# Designing a Minibinder Against a HigA Antidote Protein: A Worked Example

An aspartate in a loop is the most distinctive residue of this site: a negative charge beside a surface made largely of nonpolar helix side chains. The target is a HigA family addiction module antidote protein from Alphaproteobacteria, and the binder is a 69-residue minibinder. Everything below, poses and outcomes alike, was computed by structure prediction; nothing was measured.

Target: MSEHTTDNPSCIHPGILLLEEFLKPLGISQNRLARDIDVPVSRIAAIVAGQRAITADTAMRLSAYFDTKPELWMKLQAAYEIAVLRTGDWPRIEARIRPYEPVDEPQPARREGEAQMPQVDDFRVTAVS

Starting binder: RRSRRARRELAIEYRRALRRFYRRIVELREEISSGDGEGREANRASVEVYLILFDDFLETFVRELRELQ

Co-folded model of the target and the binder:
């Protein structure tokens, strides 16, 4: 993201992290990575440019190569996709969501003089409506 | 499958990366404290990214250090 502030300045694509935090520090070219994990170099190029998602297949290959967990790459991809929504349409969409609310059970005793449920002096009964 | 030399090089780079991630997190949290709403959301997302990286790199770094003992 530090390299692509104008493309999507609010969201860090996991491919940018692959480039900046793995390839560059380890001195690994995109061509070498592609060869070593057995994918086309065009896939790596699109990923590091922030133009292609990291799929589970790619995540497994990267994890085997760099000794990271595949969950890392999937978490980074998920965080990116969520961030894109949060900085885009999500506030408008969220306003239309009705959060979960529990539904209170009707009490039979409130039906016109039916026998009250005994409110025995039961210290553990909590009146939750 | 990975050589001892490769594991050692990864552990060194992971330690360097952890320092970078920590600095980025501190910087971003300071910007969140003083930023506006739109810039704040982007910075919050970036903090999450660096926390994810930090957690994974720390786990890997500790594992590699144990194997070098």
């Amino acid at each position: 993201m530090s390299e692509h502030t104008t493309d999507n300045p609010s969201c860090i694509h996991p491919g940018i992290l692959l480039l900046e935090e793995f390839l560059k520090p380890l001195g690994i070219s995109q061509n070498r990575l592609a060869r070593d994990i057995d994918v086309p170099v065009s896939r790596i190029a699109a990923i590091v440019a922030g133009q292609r998602a990291i799929t589970a297949d790619t995540a497994m290959r990267l994890s085997a190569y760099f000794d990271t967990k595949p969950e890392l790459w999937m978490k980074l991809q998920a965080a990116y996709e969520i961030a894109v929504l949060r900085t885009g349409d999500w506030p408008r969409i969220e306003a239309r969501i009705r959060p979960y609310e529990p539904v209170d059970e009707p009490q039979p005793a409130r039906r016109e003089g039916e026998a009250q449920m005994p409110q025995v002096d039961d210290f553990r009964v909590t009146a939750v409506s | 499958r990975r050589s001892r030399r490769a594991r050692r090089e990864l552990a060194i780079e992971y330690r360097r990366a952890l320092r970078r991630f920590y600095r980025r997190i501190v910087e971003l949290r300071e910007e969140i404290s003083s930023g506006d709403g739109e810039g704040r959301e982007a910075n919050r997302a970036s903090v999450e990214v660096y926390l994810i990286l930090f957690d994974d790199f720390l786990e890997t770094f500790v594992r590699e250090l144990r194997e070098l003992q």

The aspartate is D67 of the target. Near it lie K69, a positive charge, and a nonpolar patch that includes L17, L72 and L76. The P9–I12 loop forms another edge. In the starting model, the binder's helix 2 ran along the nonpolar patch, while helix 1 lay near the target's E21, P25 and L26. Each step below tested a change on the best design so far, and a change was carried forward only if the predicted binding improved.

## 1. L53R

The L53R variant of the binder was predicted to engage the target far less strongly than the best design so far, which stayed unchanged. L53, on the binder's helix 2, had packed against the target's L17 and L76. With R53 the model settled on no reliable placement, so no new contacts could be read. A likely reason is that a positive charge is poorly suited to a pocket lined with leucines.

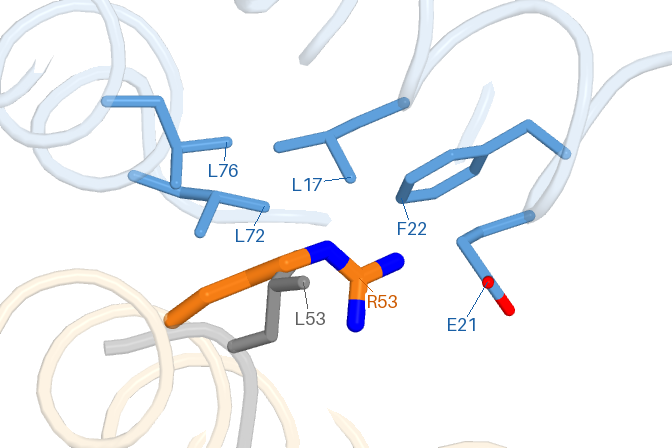
The L53R mutation, with the old side chain in gray, the new one in orange and the target's L17, E21, F22, L72 and L76 in blue, laid onto the earlier design's pose. Each close-up shows one of several predicted models, with close polar atoms joined by dashes; the text goes by what most predictions agree on, which may be fewer bonds.

## 2. I52N

The predicted effect of I52N on the binder's hold on the target was a much looser one, and I52 was kept. This helix 2 residue had packed on the target's K75 and L76. Once N52 replaced it, the predicted complex lost its dependable arrangement. Asparagine is polar, and probably could not replace the nonpolar contact that isoleucine made there.

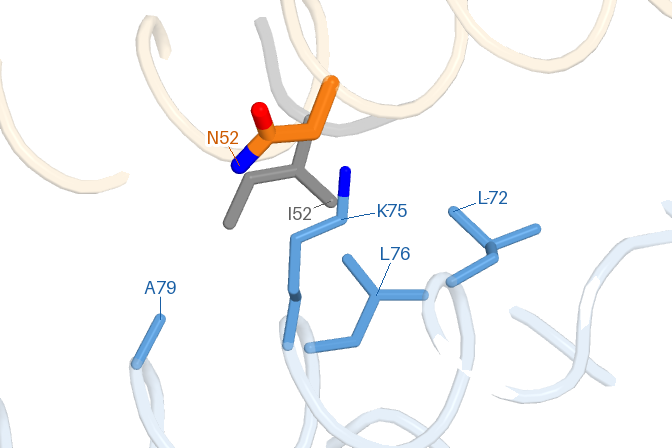
The I52N mutation beside the target's L72, K75, L76 and A79.

## 3. E59D

With E59D applied to the binder, predicted binding stayed about flat, so E59 remained. On helix 2, E59 packed on the target's K69 and formed a salt bridge with it. D59 did the same. The mutation shortened the side chain but kept its negative charge, which is probably what matters most opposite a lysine.

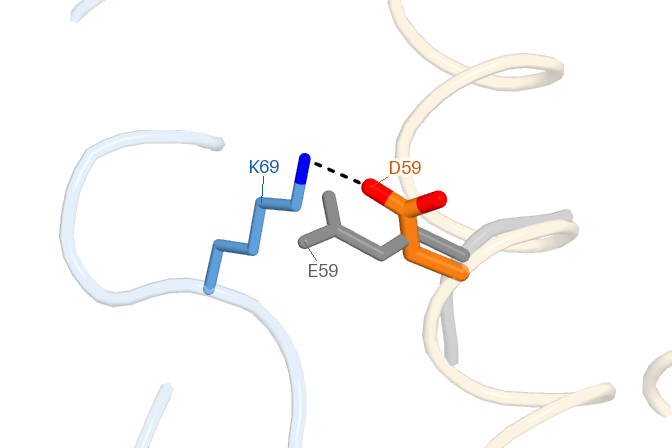
The E59D mutation beside the target's K69.

## 4. E13V

Carrying E13V, the binder was predicted to form an interaction that about matched that of the best design so far, and E13 was retained. E13, on helix 1, had packed on the target's P25 and L26; V13 kept only the contact with L26. Valine's nonpolar character may have made up for the smaller contact.

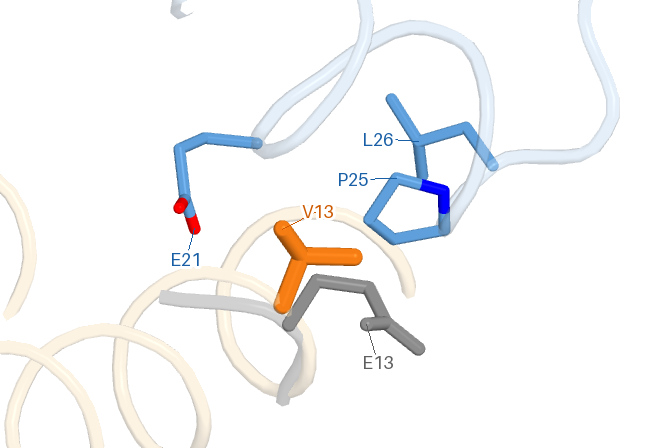
The E13V mutation beside the target's E21, P25 and L26.

## 5. S46N

The predicted binding call for S46N against the target was a large gain, and N46 was carried forward. S46, on helix 2, had made only marginal contact with the target's I12. N46 packed on I12 and its side chain hydrogen-bonded to the backbone of S10 and I12. Elsewhere, the binder's D56 now packed on K69. Asparagine's larger polar side chain plausibly suits a loop that offers backbone hydrogen bonds.

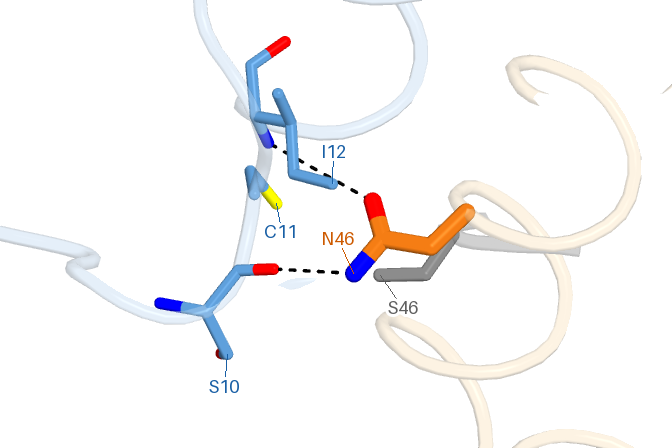
The S46N mutation beside the target's S10, C11 and I12.

## 6. R63Q

With R63Q in place, the best design so far was expected to be about matched as a binder of the target, so R63 stayed. This helix 2 arginine had formed a salt bridge with the target's D67, whereas Q63 made no lasting contact. The loss of that charge pairing had little predicted cost, which suggests that it contributed little to binding in this model.

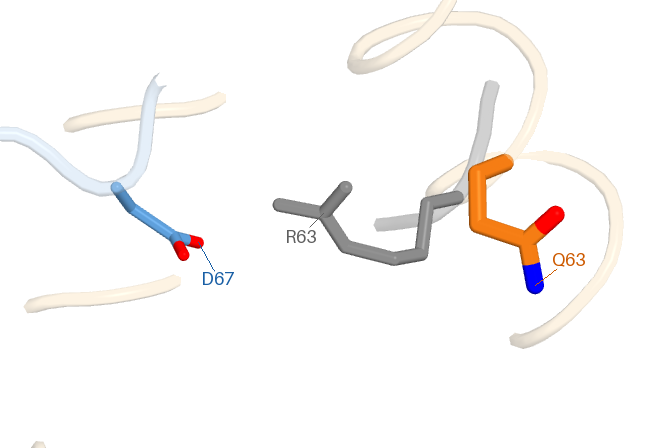
The R63Q mutation beside the target's D67.

## 7. E64Y

The E64Y variant was predicted to engage the target more strongly than the best design so far, and Y64 was carried forward. E64, near the end of helix 2, had placed a negative charge close to the target's D67, also negative. Y64 instead packed on D67 and hydrogen-bonded to it. Relief from the repulsion between like charges is a plausible reason.

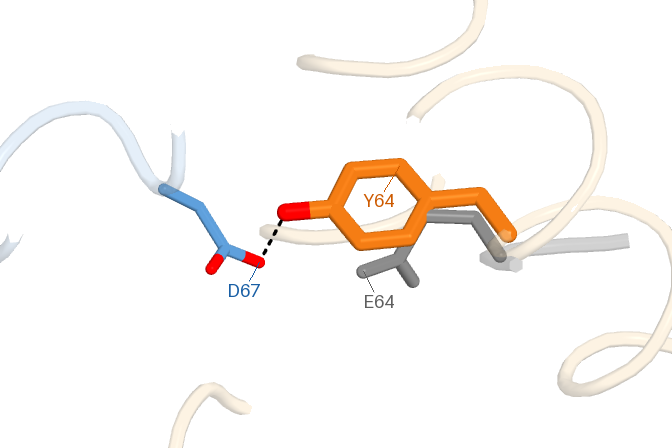
The E64Y mutation beside the target's D67.

## 8. R1H

The predicted effect of R1H on the binder's hold on the target was neither clearly tighter nor looser, and R1 was kept. Neither R1, in the loop at the start of the chain, nor H1 made a lasting contact with the target. The binder's A42 did gain packing on S10. A residue that does not touch the target would be expected to have little direct effect.

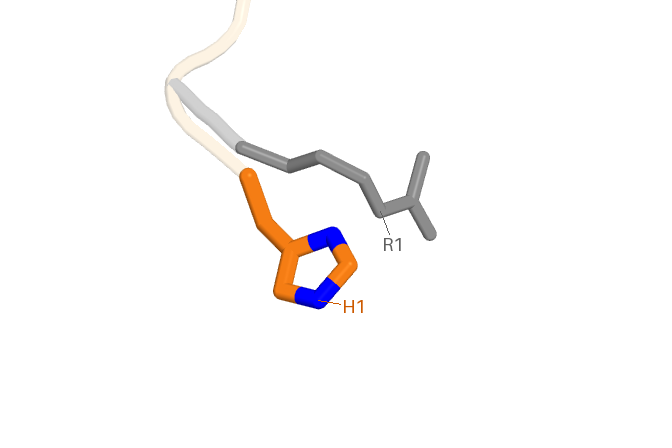
The R1H mutation, with no target residue close enough to be drawn.

## 9. L53V

With L53V applied to the binder, predicted binding went down, so L53 was retained. In the design then current, L53 packed on the target's L17, L72 and L76; V53 reached only L76. The binder's A42 and N43 also lost their packing on P9. Valine is nonpolar but smaller than leucine, and probably filled this pocket less completely.

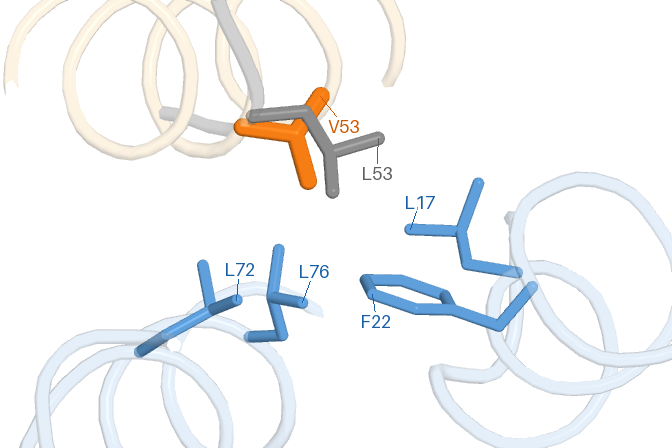
The L53V mutation beside the target's L17, F22, L72 and L76.

## 10. E13H and D56S

Carrying E13H and D56S together, the binder was predicted to form a stronger interaction than that of the best design so far, and both were carried forward. On helix 1, E13 had packed on the target's L26; H13 packed on P25 and L26 and hydrogen-bonded to the backbone of E21. On helix 2, S56 kept D56's packing on L72 but lost its hydrogen bond to the backbone of K69.

Elsewhere, R63 gained a hydrogen bond to the backbone of D67, N46 lost its bond to the backbone of I12, and L53 lost its packing on L72. The new contacts at H13 may have helped, but the mutations were never separated, so neither can be given the credit.

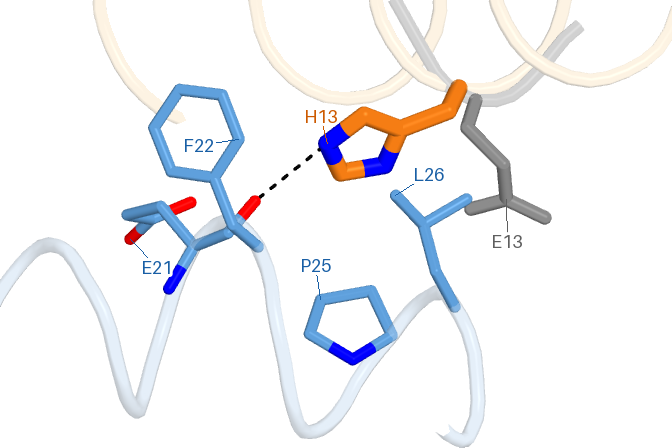
The E13H mutation, from the step that also carried D56S, beside the target's E21, F22, P25 and L26.

## 11. N46Y

The predicted binding call for N46Y against the target was a loss, and N46 stayed. N46 had packed on the target's I12 and hydrogen-bonded to the backbone of S10. Y46 packed on both residues but made no such bond. V49 gained packing on I12 while Y50 lost it, and T60 gained a hydrogen bond to the backbone of D67. The missing bond at S10 may explain the result, since the larger aromatic ring did not compensate.

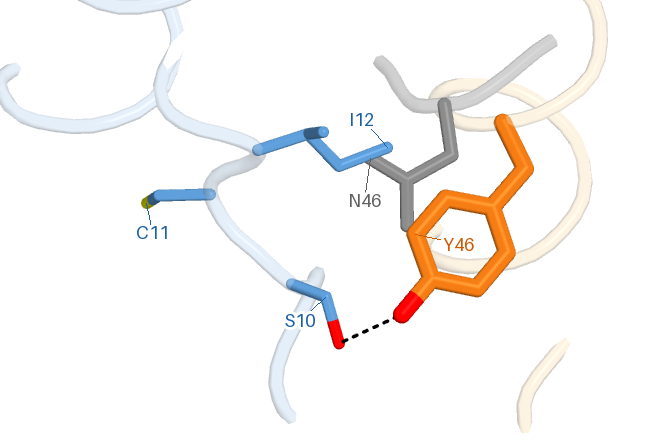
The N46Y mutation beside the target's S10, C11 and I12.

## 12. Y64F

With Y64F in place, the best design so far was expected to be about matched as a binder of the target, so Y64 remained. Y64 had packed on the target's D67 and hydrogen-bonded to it; F64 made no lasting contact. The binder's Y14 gained packing on F22. Phenylalanine is as uncharged as tyrosine, so the absence of a negative charge here may matter more than the hydrogen bond.

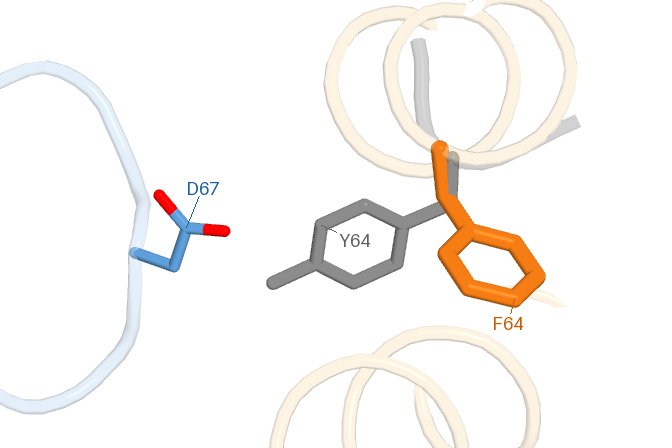
The Y64F mutation beside the target's D67.

## 13. L53E

The L53E variant was predicted to engage the target far less strongly than the best design so far, and L53 was kept. L53 had packed on the target's L17 and L76, but with E53 the model gave no trustworthy pose. As with arginine at this position, a charged side chain was probably a poor match for nonpolar surroundings.

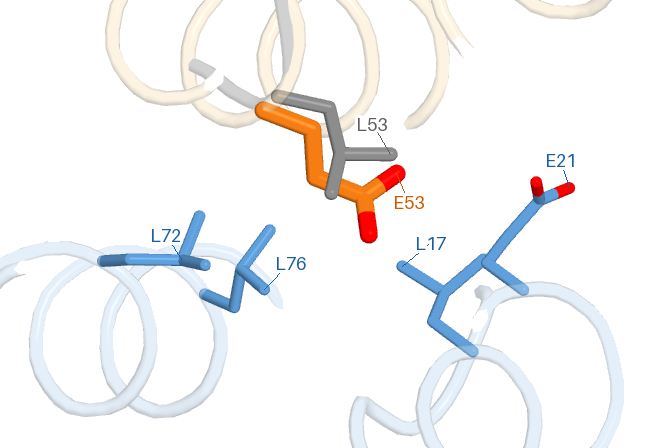
The L53E mutation beside the target's L17, E21, L72 and L76.

## 14. Y64L

The predicted effect of Y64L on the binder's hold on the target was a tighter one, and L64 was carried forward. Y64's packing and hydrogen bond at the target's D67 gave way to only a glancing approach by L64. Y14 gained packing on F22, while the binder's E67 came close to D67, like charge to like. These contacts do not clearly explain the gain.

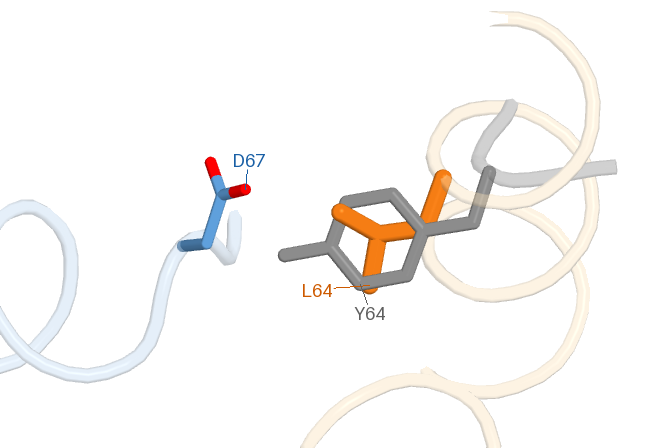
The Y64L mutation beside the target's D67.

## 15. R2F

With R2F applied to the binder, predicted binding stayed about flat, so R2 was retained. R2, in the loop before helix 1, had hydrogen-bonded to the backbone of the target's A64 and Y65, and had packed on D67 and formed a salt bridge with it. F2 packed on Y65 and D67 without those polar contacts. Its aromatic packing on Y65 may have offset their loss.

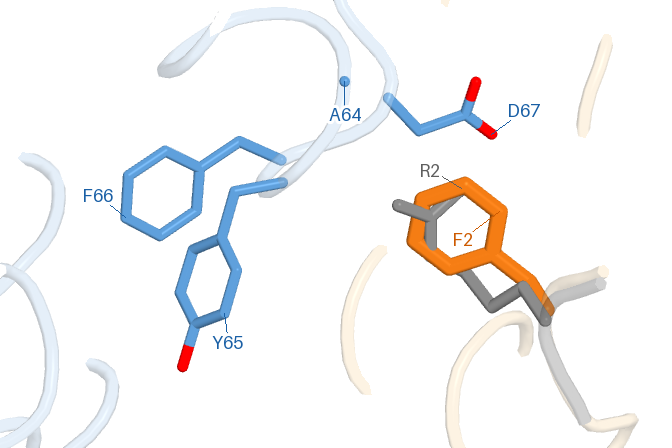
The R2F mutation beside the target's A64, Y65, F66 and D67.

## 16. E38A and G39D

Carrying E38A and G39D together, the binder was predicted to form an interaction that about matched that of the best design so far, and neither was adopted. Both positions lie in the loop before helix 2. Neither E38 nor A38 held a contact with the target. G39 had only brushed P9, while D39 hydrogen-bonded to S10. That bond brought no clear predicted benefit, and the contacts do not show why.

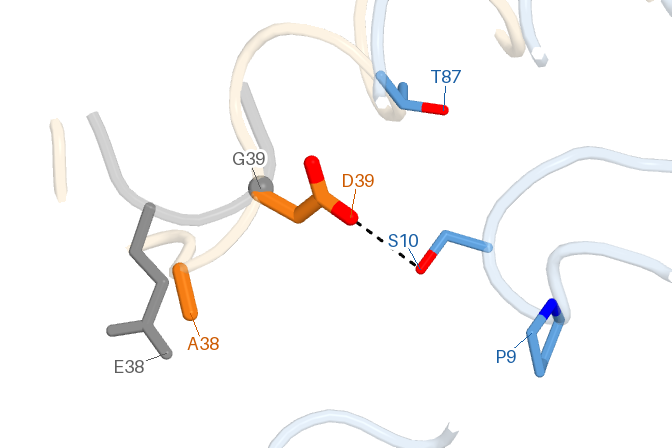
The G39D and E38A mutations beside the target's P9, S10 and T87.

## The overall best design

The overall best was the design reached with Y64L. It differs from the starting binder by E13H, S46N, D56S and E64L, and its predicted binding was far stronger than the start's.

Final binder: RRSRRARRELAIHYRRALRRFYRRIVELREEISSGDGEGREANRANVEVYLILFDSFLETFVRLLRELQ

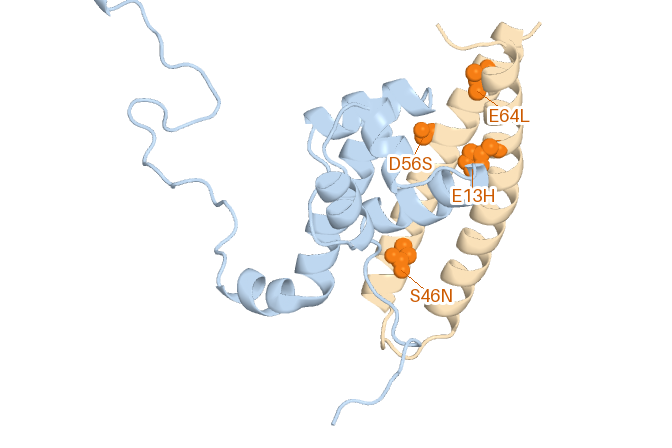
The whole final complex, with the target in pale blue, the binder in pale orange and the side chains that differ from the start as orange spheres.

## What this target wants from a binder

The predictions favor a nonpolar core on helix 2. Position 53 calls for leucine, facing the target's L17 and L76: either charge was predicted to be ruinous, and the smaller valine was also worse. Position 52, against K75 and L76, favors isoleucine over polar asparagine.

At the target's S10–I12 loop, position 46 favors asparagine, which can hydrogen-bond to the backbone and pack on I12. Serine and tyrosine were both predicted to be weaker there.

Near D67, position 64 is best without a negative charge. Tyrosine and phenylalanine came out about equal, and leucine better still, for reasons the contacts leave open. Opposite K69, position 59 should carry an acid, and either length served.

Histidine at 13 and serine at 56 are favored only as a pair. Positions 1, 2 and 63 tolerated the changes tried, as did 38 and 39 when changed together. Above all, the predictions advise against putting charge among the leucines, or an acid at position 64 beside D67.